The target is a peptidase A2 domain-containing protein from unclassified Euryarchaeota.

Target sequence: MGRQYVFIKLCNKERCVKNVKALIDTGSDLTIISSNTAKQLGYTPNSKMREWMASDKEPQLSPIFEEISLELGKPYTAKEKIEYVVVDDKPLDISEGEDMVIGLDFIQKVGMNIRVKRE

Starting minibinder: SEDARYVRYMLRNLVQQARIMGDKETEKFFERELKKAKKIEAAGLPDDVEELLEILRDVNKVVKESGSEHYRQILEVFVRRLPSKELREILNQ

All structures and binding changes described here are computational predictions, not experimental observations.

## Mutant 1

In binder helix 1, M21 grazes target P45; in helix 4, V77 rests on target L61. What verdict would you give M21E with V77F for predicted binding?

Result: Favourable; predicted binding rises greatly, and this mutant becomes the incumbent. E21 settles against target P45, while F77 spans target E51, P59 and L61. The larger ring probably covers this strand surface better, though neither mutation is tested alone.

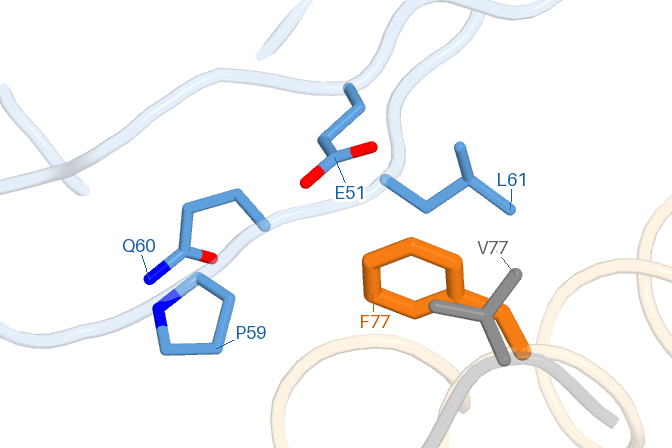
V77F beside target E51, P59 and L61, with the old side chain gray, the new one orange and target residues blue. Throughout, dashed lines are the polar contacts of just the one model drawn; a bond that most other predictions lack is treated as absent in the text.

## Mutant 2

In helix 1, binder Y9 lies against target E58 and P59, while binder R12 forms a salt bridge with E58 and touches target K90. Is predicted binding gained or reduced with Y9H and R12H?

Result: Sharply reduced. No reliable bound arrangement emerges. Histidine, shorter and mostly uncharged, may replace neither tyrosine's packing nor arginine's charge.

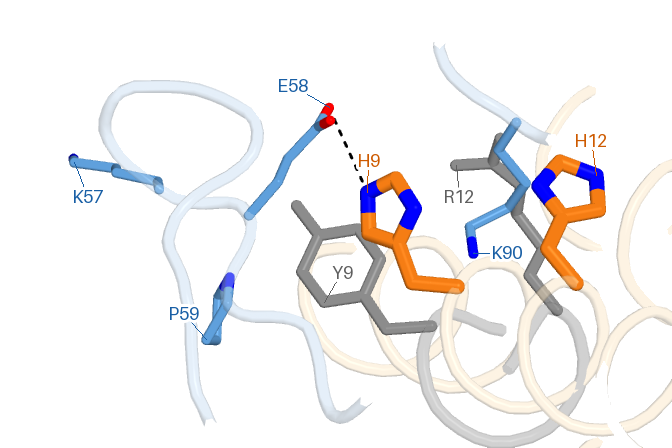
Y9H and R12H near target E58, P59 and K90.

## Mutant 3

Binder Y9 and F78 both touch target P59, and binder E21 meets target P45. Helix 4's Q73 touches target M49 and hydrogen-bonds to the target S47 backbone. Do Y9I, E21K, Q73F and F78W together affect modelled binding?

Result: They don't appear to, so the incumbent stays. I9 and K21 keep their predecessors' contacts, F73 trades the hydrogen bond for target L61, and W78 adds target Q60 and L61. Gains and losses may cancel.

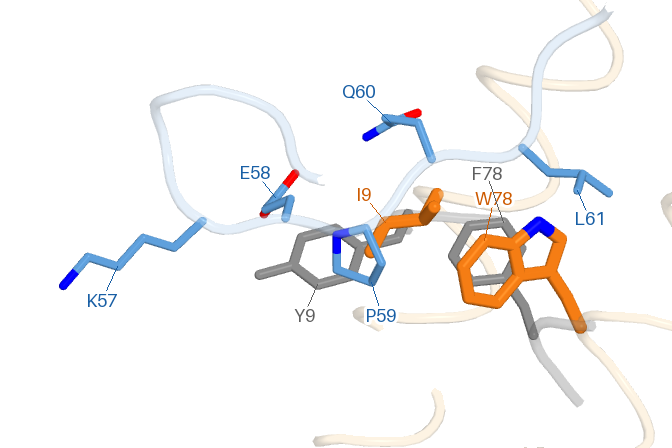
Y9I and F78W near target E58, P59, Q60 and L61.

## Mutant 4

Along binder helix 1, Y6 touches target P59, Q16 hydrogen-bonds to target D89, I20 sits on target P63 and V87, and E21 meets target P45. Would you expect Y6R, Q16L, I20A and E21D to hurt or help binding?

Result: They hurt predicted binding badly, leaving no dependable docking. Leucine cannot make glutamine's side-chain hydrogen bonds, and alanine fills less space than isoleucine; both plausibly contribute.

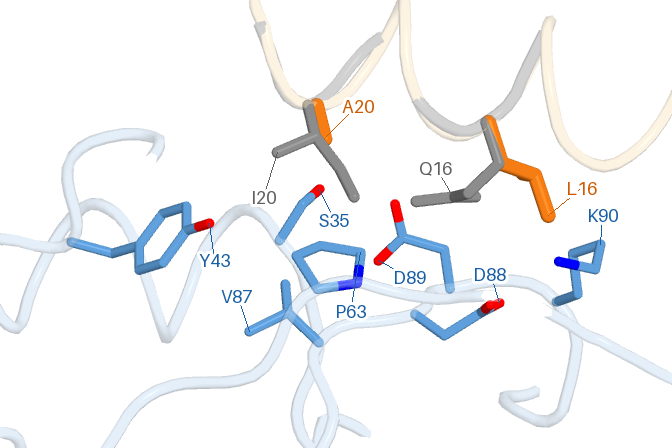
Q16L and I20A, laid onto the incumbent's pose, near target P63, V87 and D89.

## Mutant 5

Binder Y6 touches target P59, and binder F77 covers target E51, P59 and L61. Is the mutant with Y6I and F77V predicted to hold the target more tightly?

Result: Seemingly not; its modelled grip loosens greatly. I6 makes no lasting contact, and V77 reaches only target L61. Alongside mutant 1, this suggests that phenylalanine's reach matters, although Y6I may share the blame.

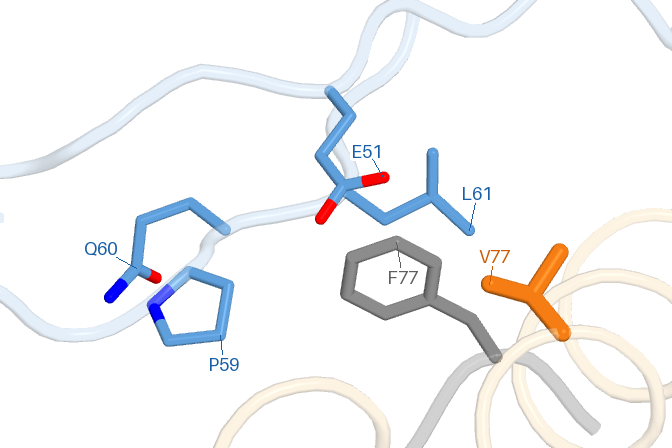
F77V beside target E51, P59 and L61.

## Mutant 6

Helix 1's R19 forms a salt bridge with target D89, while binder Q73 contacts target S47 and M49. Which direction does predicted affinity move with R19H and Q73I?

Result: Downward. H19 only brushes target S35 and D89, and I73 keeps target M49 without the S47 hydrogen bond. Mutant 3 loses that bond at no net cost, so the missing salt bridge is the likelier cause.

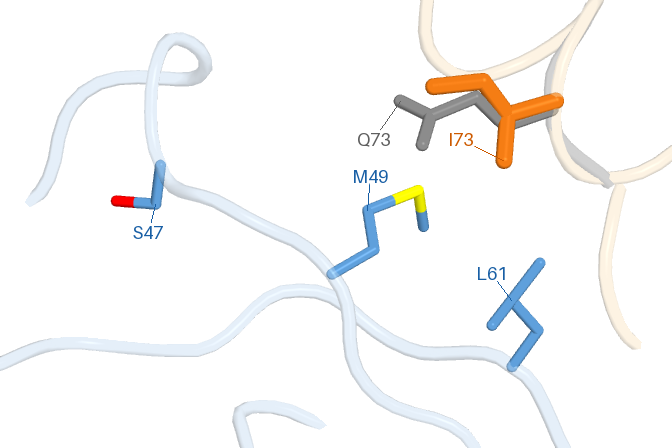
Q73I near target S47, M49 and L61.

## Mutant 7

Binder R12 pairs with target E58, and binder I20 nestles against target P63 and V87. What is your verdict on R12N with I20V for predicted binding?

Result: Unfavourable; predicted binding goes down. N12 hardly reaches target E58, and V20 retains only target V87. Both replacements seem too short to preserve the old contacts, and asparagine also lacks the charge.

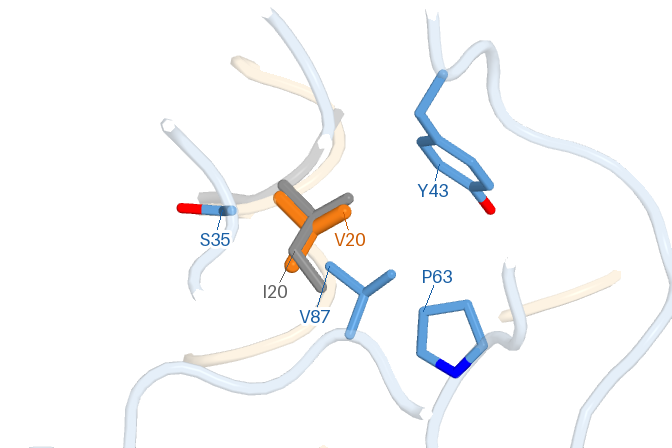
I20V beside target P63 and V87.

## Mutant 8

Binder R12 pairs with target E58, Q16 bonds to target D89, and F77 covers target E51, P59 and L61. Helix 4's H70 lies along target P45, N46, S47 and M49. Is computed binding gained or reduced with R12K, Q16R, H70L and F77Y?

Result: Reduced. K12 keeps the salt bridge, R16 leaves target D89 to pair with D88, and Y77 hydrogen-bonds to target E51 but leaves P59. L70 packs as before but loses a hydrogen bond to the target N46 backbone. The new polar contacts apparently cannot repay the losses.

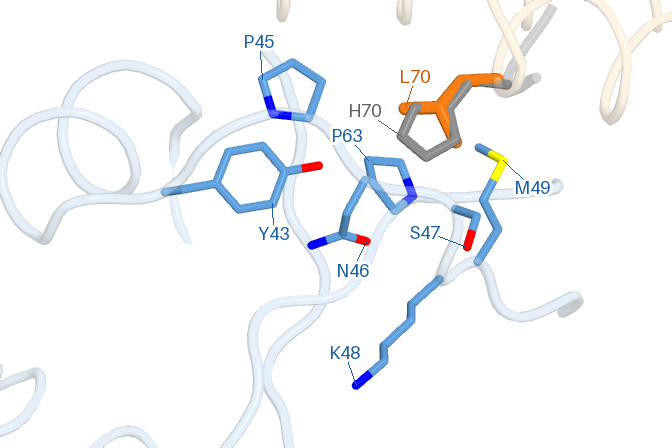
H70L near target P45, N46, S47 and M49.

## Mutant 9

Helix 1's N13 hydrogen-bonds to target Q60, K90 and the L61 backbone. Binder Q16, I20 and E21 meet target D89, P63 and P45, respectively. Do N13Q, Q16D, I20G and E21H affect predicted binding?

Result: They seem to: predicted binding weakens drastically, with no convincing complex. Aspartate may be repelled by target D88 and D89, while glycine removes packing and could loosen the helix.

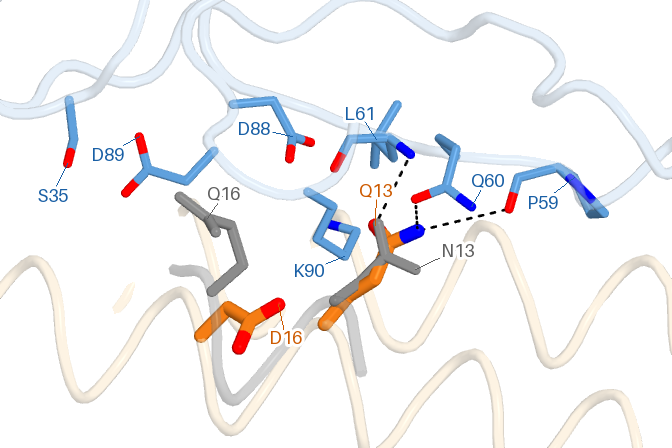
N13Q and Q16D near target Q60, L61, D88 and D89.

## Mutant 10

Binder R12 pairs with target E58, I20 touches target P63 and V87, and binder F77 and F78 share target P59. Would you expect R12Q, I20L, F77H and F78S to hurt or help binding?

Result: They hurt predicted binding severely. L20 shifts toward target S35, A38 and Y43, and H77 hydrogen-bonds to target E51. However, Q12 loses the salt bridge, and binder Y9, H77 and S78 all miss target P59, which probably outweighs those additions.

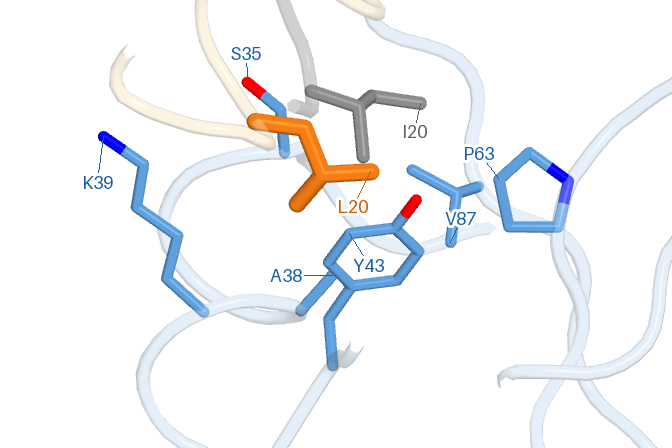
I20L among target S35, A38, Y43 and P63.

## Mutant 11

Binder R19 pairs with target D89. In helix 4, I74 touches target M49, F77 covers target E51, P59 and L61, and binder R81 pairs with E51. Is the mutant with R19I, I74W, F77H and R81K predicted to hold on more tightly?

Result: Seemingly not; its modelled grip is far looser and its placement uncertain. Lost charge at 19 and crowding by tryptophan are possible causes.

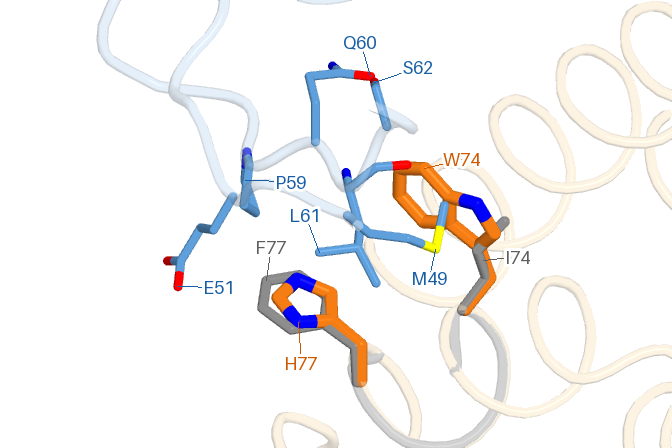
F77H and I74W, laid onto the incumbent's pose, near target M49, E51 and L61.

## Mutant 12

Binder N13 hydrogen-bonds to target Q60, L61 and K90, while binder E21 touches target P45. Which direction does predicted affinity move with N13L and E21K?

Result: Steeply downward, with no trustworthy pose. Since mutant 3 tolerates E21K, suspicion falls on N13L, whose nonpolar side chain would leave asparagine's hydrogen-bond partners unsatisfied.

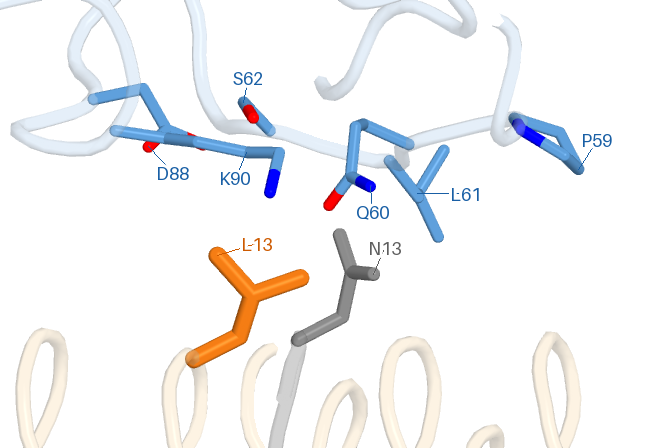
N13L near target Q60, L61 and K90.

## Mutant 13

Helix 2's K24 and T26 make no lasting target contact. Binder H70 and Q73 hydrogen-bond to the target backbone at N46 and S47, respectively. What verdict would you give K24E, T26I, H70N and Q73R for predicted binding?

Result: Favourable; predicted binding goes up, making this the incumbent. N70 bonds to target N46 through its own backbone and also to the target S47 backbone, while R73 keeps only target M49. Binder Q17, R19 and E69 gain hydrogen bonds to target Y43, K39 and N46, respectively. A better fit along this target loop may explain the gain, though E24 and I26, still out of contact, could help indirectly.

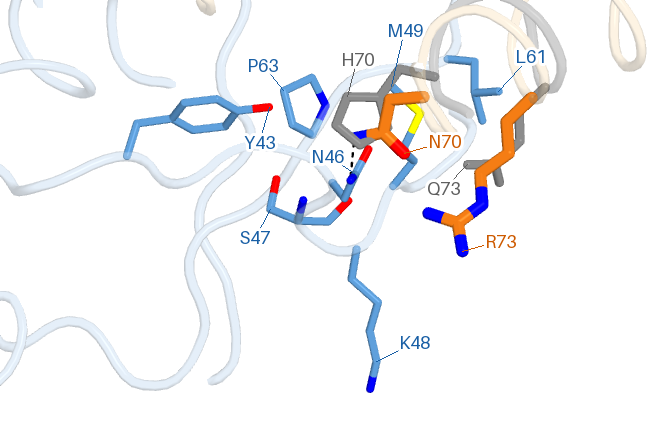
H70N and Q73R near target N46, S47 and M49.

## Mutant 14

Binder Y6 and Y9 touch target P59, Q16 lies against target D88 and D89, and R73 meets target M49. Is predicted binding gained or reduced with Y6M, Y9R, Q16R and R73I?

Result: Greatly reduced, and the binder finds no settled position. Removing both rings from target P59 while disturbing the D89 hydrogen bond may be too much together.

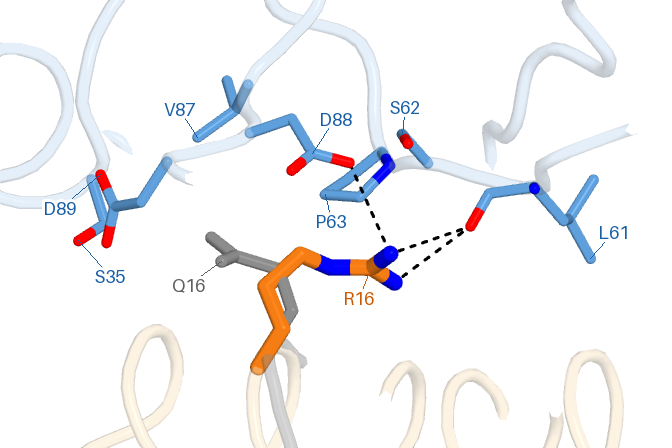
Q16R near target V87, D88 and D89.

## Mutant 15

Binder N13 bonds to target Q60 and L61, Q16 to target D89, and N70 to target N46 and S47; binder F78 touches target P59. Do N13S, Q16M, N70S and F78H affect modelled binding?

Result: They seem to: modelled binding weakens. S13 bonds only to target Q60, M16 lies along target V87 to D89 without hydrogen bonding, and S70 and H78 merely skim the surface. Lost bonds to the target backbone are a plausible cause.

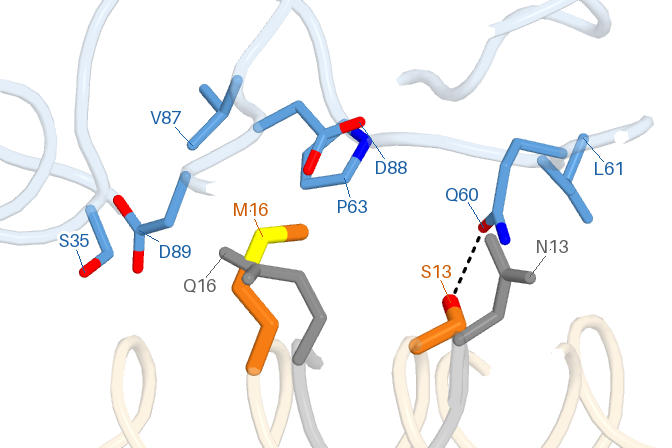
Q16M and N13S near target Q60, L61, D88 and D89.

## Mutant 16

Binder R12 now pairs with target E58 and D88, and N13 bonds to target Q60 and L61. Binder E21 and I74 touch target Y43 and M49, respectively. Would you expect R12K, N13D, E21D and I74L to hurt or help binding?

Result: They hurt predicted binding heavily, yielding no credible complex. Aspartate lacks asparagine's side-chain hydrogen-bond donor, and lysine may not span both target acids as arginine does.

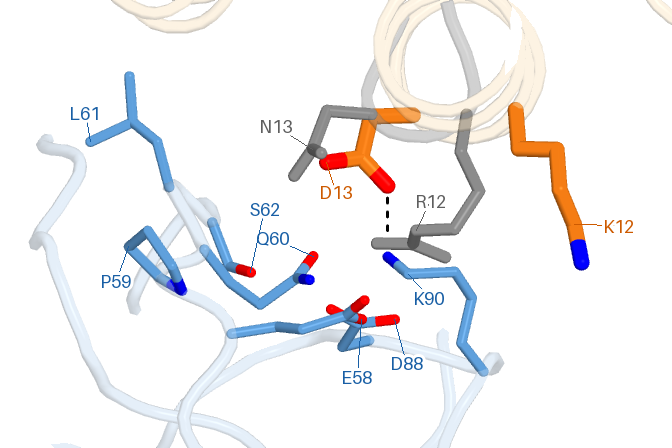
N13D and R12K near target E58, Q60, L61 and D88.

## Mutant 17

Binder R19 contacts target K39 and D89, and E21 touches target Y43. Binder N70 bonds to target N46 and S47, and F77 rests on target E51 and L61. Is the mutant with R19Y, E21I, N70G and F77N predicted to hold on more tightly?

Result: Seemingly not; its computed grip slackens greatly, with no clear binding mode. Removing charge, polar contacts and aromatic packing together probably undermines both interface helices.

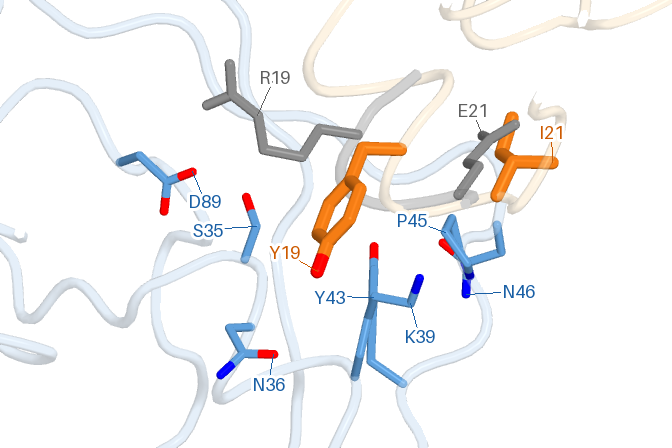
R19Y and E21I near target K39, Y43 and D89.

## What the predictions favour

The best design is mutant 13, predicted to bind far better than the start. It carries M21E, K24E, T26I, H70N, Q73R and V77F.

Final sequence: SEDARYVRYMLRNLVQQARIEGDEEIEKFFERELKKAKKIEAAGLPDDVEELLEILRDVNKVVKESGSENYRRILEFFVRRLPSKELREILNQ

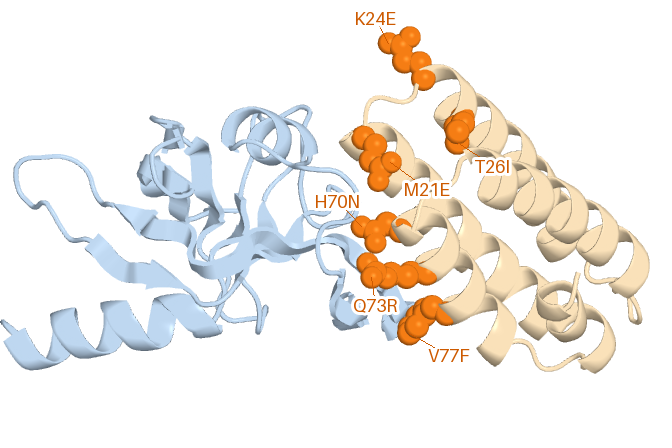
The final complex, with the target pale blue, the binder pale orange and side chains that differ from the start as orange spheres.

Binder helices 1 and 4 carry the modelled interface. Because every mutant combines mutations, preferences at single positions are inferences.

The predictions favour arginines at binder 12, 19 and 81, facing the target's acidic E58, D88, D89 and E51. They favour amides at binder 13, 16 and 70 (asparagine, glutamine and asparagine), bonding to the target backbone at L61, D89 and S47. For packing, they favour binder F77 over target E51 and L61, binder I20 against target P63 and V87, and bulky side chains at binder 6, 9 and 78 around target P59. Binder positions 21 and 73 appear more forgiving.

The predictions weigh against nonpolar or acidic replacements at binder 13 and 16, losing positive charge at 12 or 19, and shrinking the side chains at 20, 77 or 78.